# Fitting a helical minibinder to a bacterial N-acetyltransferase

A protein surface built from loops poses an awkward chemical problem when it mixes aromatic and aliphatic side chains with amides and acids. A binder must cover the greasy groups without depriving the polar ones of their hydrogen-bond partners. The target here, a bacterial N-acetyltransferase or possibly one domain of it, presented such a surface to a 74-residue minibinder.

Target sequence: MIHPLADVQSQKIGEGTTIWQFCVVLKNAAIGKNCNINCQVFIENKVVIGDNVTIKPGVQIWDGITVEDDVFIGPNVTFTNDLFPKSKNQNFNLKETIIKKELQ

Starting binder: SSSSYPAFLDSEEFAEFMQHFAEGDPGEGEQIEQLKEMIDFIRKQLKDRDMPEQRRRMFERMLKSFERMLKRLQ

The two are predicted to dock like this:
């Protein structure tokens, strides 16, 4: 079920997944089955979310993040794939990040 | 605290704002007001010239989506 006030551009949404109001899910993201995506969650393009994942409100998940099955992500957490900026004009490179069930 | 995740350079203001949208589905009238509040908050944040580019891009995408949603409700 996708809430009418969610901007879900992706076609790769698993059966039984609920996406609540004010979410933004970009076109290339993939979300597995039986997830609960609470309101105001931002999910970028190069994001893979597994099955049975719960994401609490206000979470932002940027490119390069993979969330494994059965993960619970608490509210107001931002996951980025930026390298820490050094004191110079460094360009960051996206790195794959895997969020496991043990994150709380 | 594992260090395997890059720390997001986030404003305390944004985190506190997001806590106002606690769990649950607000009524339709409240949805319009919450949407207006989110739009106002994002517009204020986008005035920060020192915002990291990836965060600015996120806010710009969110703002566009929220403004479209608001138009549909009005």
């Amino acid at each position: 079920m996708i809430h009418p006030l969610a901007d879900v551009q992706s076609q790769k949404i698993g059966e039984g997944t609920t996406i609540w109001q004010f979410c933004v899910v970009l076109k290339n993201a993939a979300i597995g089955k039986n997830c609960n995506i609470n309101c105001q969650v931002f999910i970028e393009n190069k994001v893979v979310i597994g099955d049975n994942v719960t994401i609490k409100p206000g979470v932002q998940i940027w490119d390069g993040i993979t969330v494994e099955d059965d993960v619970f992500i608490g509210p107001n957490v931002t996951f980025t794939n930026d390298l820490f900026p050094k004191s110079k004009n460094q360009n960051f490179n996206l790195k794959e990040t895997i969020i496991k069930k043990e994150l709380q | 605290s594992s260090s395997s995740y890059p720390a997001f350079l986030d404003s305390e203001e944004f985190a506190e704002f997001m806590q106002h949208f606690a769990e649950g589905d607000p009524g339709e009238g409240e949805q319009i007001e919450q949407l207006k509040e989110m739009i106002d908050f994002i517009r204020k944040q986008l005035k920060d010239r020192d915002m990291p580019e990836q965060r600015r891009r996120m806010f710009e995408r969110m703002l566009k989506s929220f403004e479209r949603m608001l138009k549909r409700l009005q």

All structures and binding outcomes below were predicted by a model, and none was measured experimentally. Each mutant was built on the baseline, meaning the best design so far, and compared with it. The first baseline was the starting binder, which the model could not place reliably on the target.

## Mutant 1: F8L

With F8L, in a binder loop, predicted binding was essentially unchanged. The leucine that replaced the aromatic ring only grazed target T78, probably too little contact to anchor the binder. The substitution was not kept.

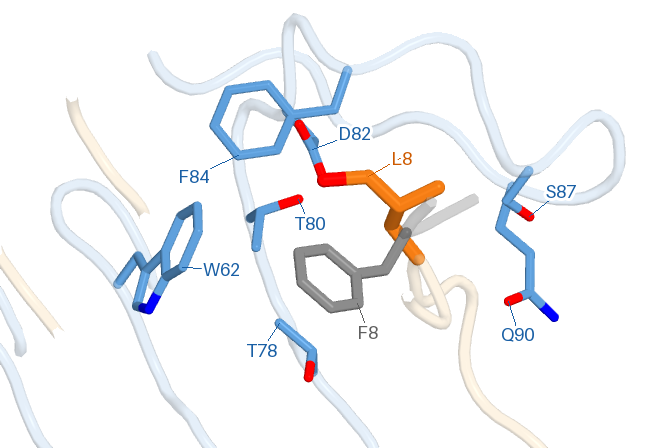
F8L near target W62, T78 and F84, with the old side chain in gray, the new one in orange and target residues in blue. Here and below, any dashes link polar atoms that lie close in one sampled model; some don't hold up in repeat predictions, and the text doesn't count them.

## Mutant 2: Y5L, E23A and Q54R

The loop substitutions Y5L and E23A, together with Q54R in helix 3, made no appreciable difference in silico. Removing a ring and an acid while adding a positive charge left the binder's placement unresolved, and the baseline stood.

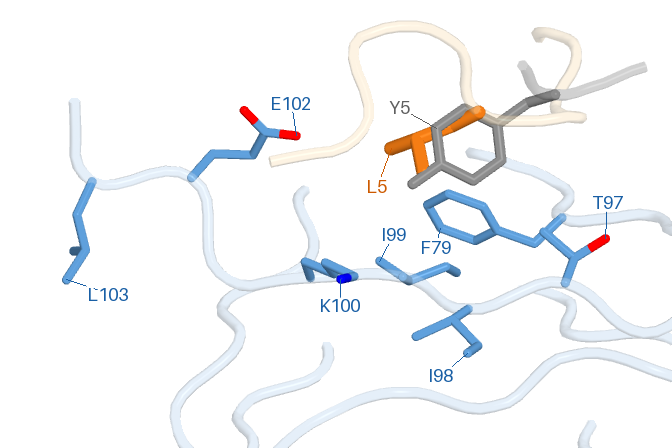
Y5L, shown with target F79, I98, I99 and L103.

## Mutant 3: M38H and L73F

Pairing M38H in helix 2 with L73F in helix 3 left predicted binding about the same. Neither the polar imidazole nor the larger hydrophobic ring had dependable contacts to interpret, and both were set aside.

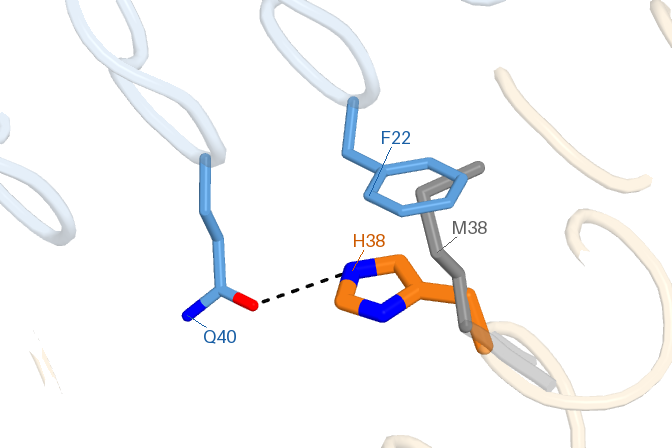
M38H beside target F22 and Q40, with the old binder overlaid on the new pose.

## Mutant 4: E23L, R55Y and F66M

The mutant combining loop substitution E23L with R55Y and F66M in helix 3 underperformed in silico and was discarded. It had lost two charges and traded a rigid ring for a flexible chain, but without a reliable complex, contacts could not explain the decline.

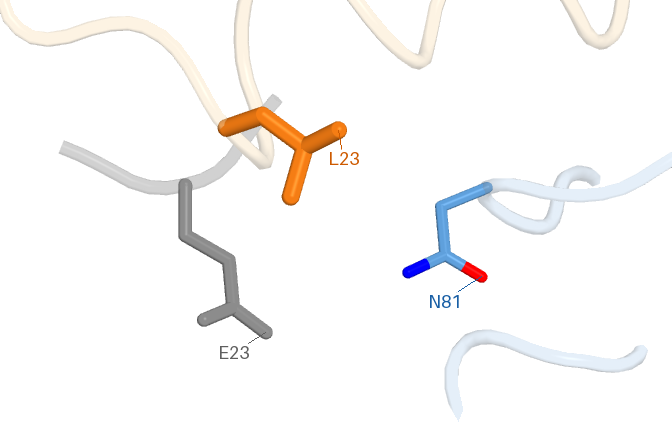
E23L and target N81, with the old binder overlaid on the new pose.

## Mutant 5: F21Y, L35I and Q54A

F21Y in a loop, L35I in helix 2 and Q54A in helix 3 made the design less likely to bind, by the model. They added a hydroxyl, moved a branch point and removed an amide, respectively. Docking remained uncertain, leaving the cause unknown and the baseline in place.

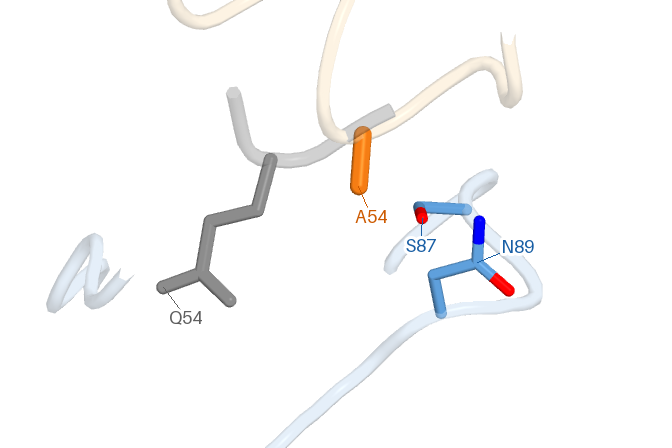
Q54A near target S87 and N89, with the old binder superimposed on the new pose.

## Mutant 6: R57H

R57H, in helix 3, had little effect on predicted binding. Exchanging a long cation for a shorter, mostly neutral ring did not settle the binder onto the target, so the starting sequence remained the baseline.

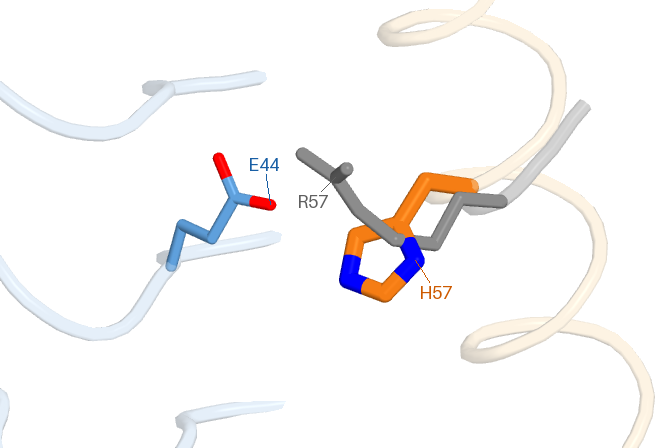
R57H, shown with target E44.

## Mutant 7: M38L and R61H

M38L in helix 2 and R61H in helix 3 were together predicted to improve binding, and this mutant became the baseline. The binder now had a defined position, with its L38 against target F22 and Q40 and its H61 against target L26 and F42.

Leucine offers a compact nonpolar surface to an aromatic ring, and histidine can cover hydrophobic residues without burying arginine's charge. Either effect could have helped, but neither substitution was tested alone.

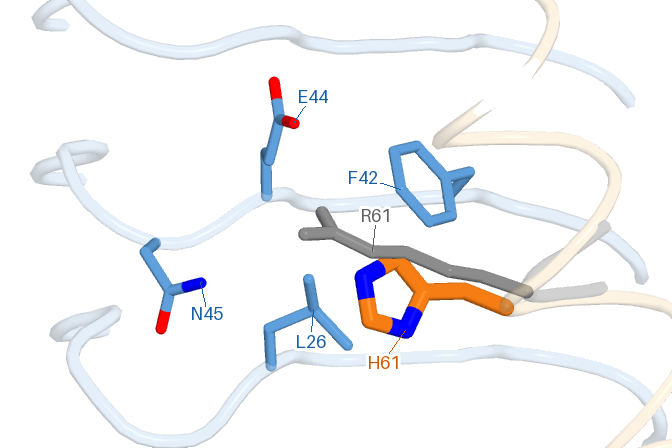
R61H among target L26, F42, E44 and N45.

## Mutant 8: P6Y and Q54L

Predicted binding held level with P6Y in a loop and Q54L in helix 3, and neither was retained. The pose shifted, and binder Y6 brushed target F92 where proline had made no lasting contact. Binder L54 rested on target W62 as glutamine had, suggesting that extra hydrophobicity there offered little.

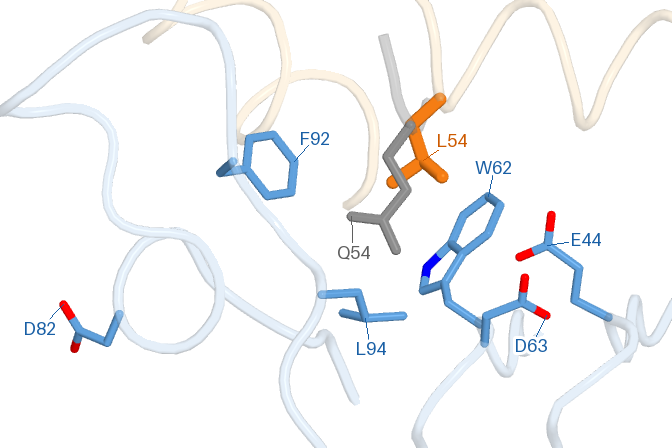
Q54L with target W62, D82, F92 and neighboring residues.

## Mutant 9: Y5L, F21I and R55Y

The mutant carrying loop substitutions Y5L and F21I plus R55Y in helix 3 outperformed the baseline in silico and replaced it. Binder residue 5 lost a faint contact with target D82, while I21 kept target F22 but gave up Q40. Binder Y55 lay against target W62, as arginine had, and an aromatic partner may have suited that indole better.

The binder also moved. Its A22 met target P57, its E23 lost a salt bridge to target K56, and its M62 left target F42. Amid so much rearrangement, no single substitution could take the credit.

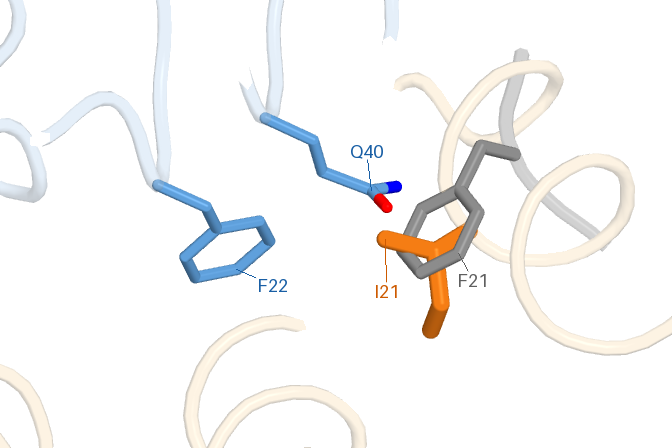
F21I beside target F22 and Q40.

## Mutant 10: Q54K and Y55F

Q54K and Y55F, neighbors in helix 3, left predicted binding roughly unchanged and were not adopted. Both positions still touched target W62, while binder K54 also reached target D82 and binder M62 gained target Q40. The tyrosine hydroxyl seemed dispensable in this baseline, although the added contacts could have masked its loss.

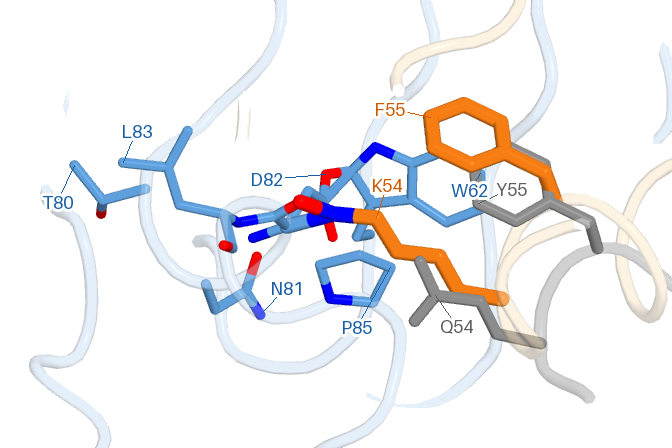
Q54K and Y55F near target W62, T80 and D82.

## Mutant 11: R57K, M58F and L73W

R57K, M58F and L73W, all in helix 3, were predicted to impair binding severely and were rejected. In the baseline, binder R57 formed a salt bridge with target E44, M58 fitted against target F42, Q60 and W62, and L73 covered target L5. The mutant could no longer be placed with confidence.

The bulkier rings may have crowded the interface, or the shorter lysine may have paired less well with the acid. These possibilities could not be separated.

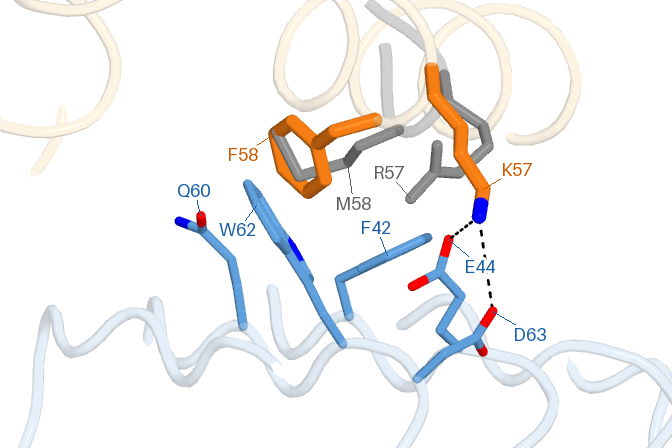
M58F and R57K with target F42, E44, Q60 and W62.

## Mutant 12: G24A and Q54F

With G24A in a loop and Q54F in helix 3, the design was predicted to bind more weakly, so the baseline stayed. Binder residue 24 still skimmed target Q21, and residue 54 still leaned on target W62. These contacts did not explain the loss, though alanine might have restricted a backbone shape open to glycine.

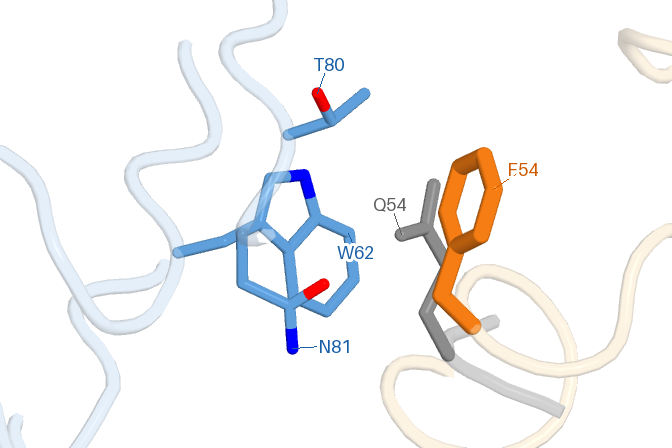
Q54F beside target W62, T80 and N81.

## Mutant 13: L35T and M58A

L35T in helix 2 and M58A in helix 3 made the design more likely to bind, by the model, and both entered the baseline. Each smaller side chain touched less of the target. Binder T35 only grazed target F22, which leucine had pressed against, and A58 kept target F42 while losing Q60 and W62.

The gains lay elsewhere: binder I21 made a backbone hydrogen bond to target Q21, and binder M62 settled against target V24 and F42. Trimming one or both side chains plausibly let their neighbors seat better, a reason to look beyond the substituted residue.

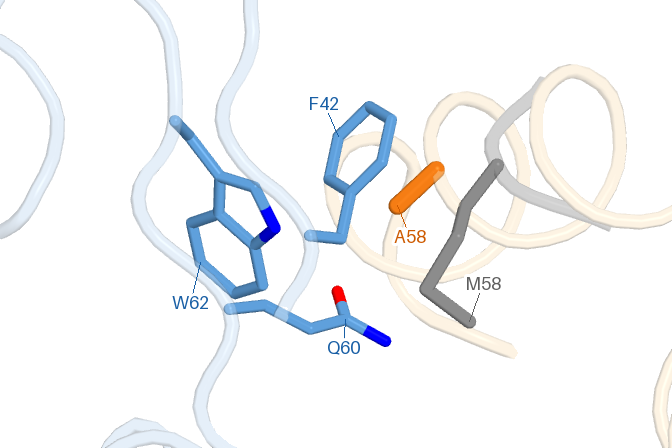
M58A with target F42, Q60 and W62.

## Mutant 14: I21E

The single loop substitution I21E improved predicted binding and was carried forward. Isoleucine had contacted target F22 and C39 and made the backbone hydrogen bond to Q21, whereas glutamate had no persistent partner. As the pose shifted, binder A58 gained target Q60 and binder M18 lost target Q40.

Glutamate is costly to bury, so it may have drawn the loop toward water and allowed helix 3 to sit more favorably. The benefit belonged to this substitution, but its mechanism remained an inference.

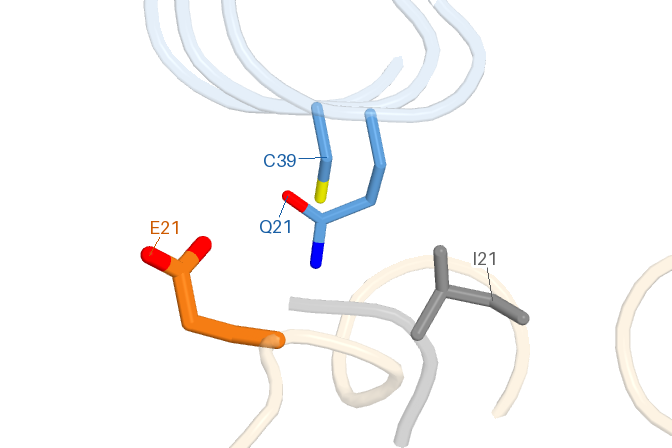
I21E near target Q21 and C39, with the old binder overlaid on the new pose.

## Mutant 15: Y55H and F59W

Y55H and F59W in helix 3 reduced predicted binding and were dropped. Binder Y55 had by now spanned target Q60, W62 and T78, with a hydrogen bond to T78, but the smaller histidine retained only W62. Binder residue 59 touched target Q60 lightly before and after, while the pose moved and binder M62 picked up target Q40. Losing tyrosine's reach was a plausible cause, though tryptophan's bulk could also have contributed.

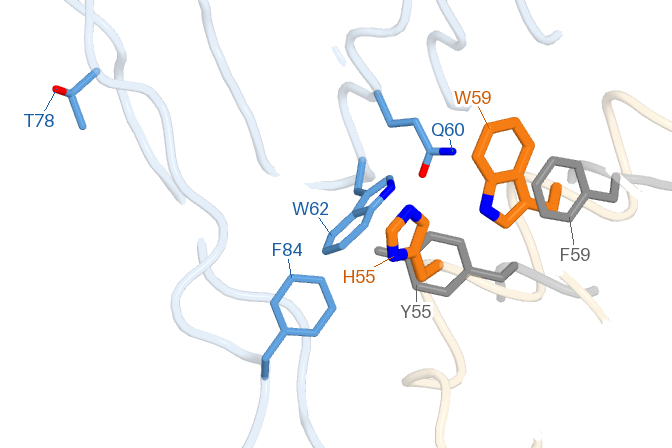
Y55H and F59W among target Q60, W62, T78 and F84.

## Mutant 16: E21I and S65A

Combining the loop reversion E21I with S65A in helix 3 sharply reduced predicted binding, and the baseline was retained. Binder I21 regained its backbone hydrogen bond to target Q21 and lay against Q21 and F22. Binder A65 touched target D7 and V24 but lacked serine's hydrogen bond to D7. In the shifted pose, binder D25 formed a hydrogen bond with target H3.

The reversion undid a favorable substitution and probably explained part of the fall. Removing a hydroxyl partner from the target's carboxylate may have added to it.

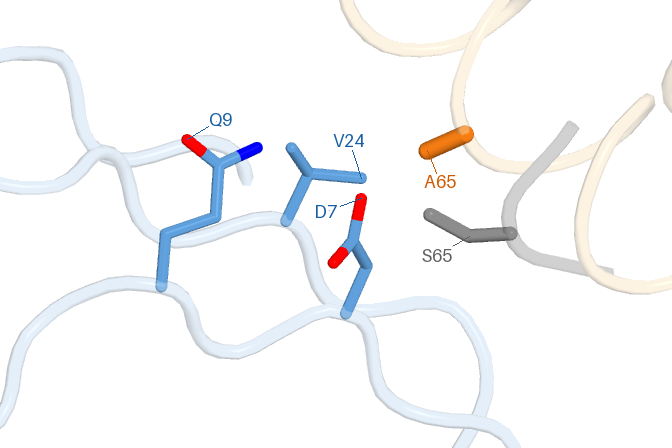
S65A beside target D7, Q9 and V24.

## The resulting design

Mutant 14 was the best design overall and far outperformed the start in silico, with a moderately confident predicted interface. It differed from the starting binder by Y5L, F21E, L35T, M38L, R55Y, M58A and R61H.

Final binder: SSSSLPAFLDSEEFAEFMQHEAEGDPGEGEQIEQTKELIDFIRKQLKDRDMPEQYRRAFEHMLKSFERMLKRLQ

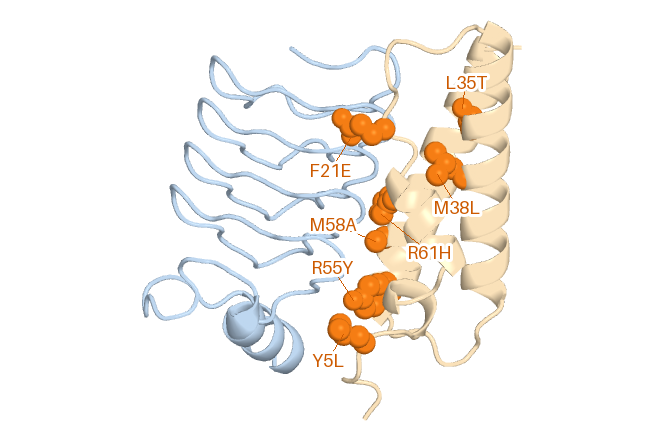
The whole final complex, with the target in pale blue, the binder in pale orange and side chains that differ from the start as orange spheres.

## What this target wants from a binder

The predictions favored a largely nonpolar face on helix 3. Binder H61, M62, F66, M69 and L73 covered the patch formed by target L5, F22, V24, L26 and F42. Helix 2 supported it, with Q31 on target L5 and both Q34 and L38 on target F22. Near target W62, the favored arrangement was tyrosine at binder position 55 and a small residue at 58, while no replacement for Q54 showed an advantage.

Polar partners bordered this face. Binder R57 paired with target E44, S65 and R68 engaged target D7, Y55 hydrogen-bonded to target T78, and R72 bonded to the backbone of target P4. Most of these preferences rested on modelled contacts or grouped substitutions, and only the gain from glutamate over isoleucine at binder position 21 was isolated.

The predictions argued against returning that loop position to isoleucine and, more tentatively, against bulky aromatics at binder positions 58 and 73 together, a shorter ring at 55, or loss of the hydroxyl at 65. They favored side chains sized to let the helix sit against the hydrophobic patch, with a hydrogen bond or salt bridge for the acids at its edges.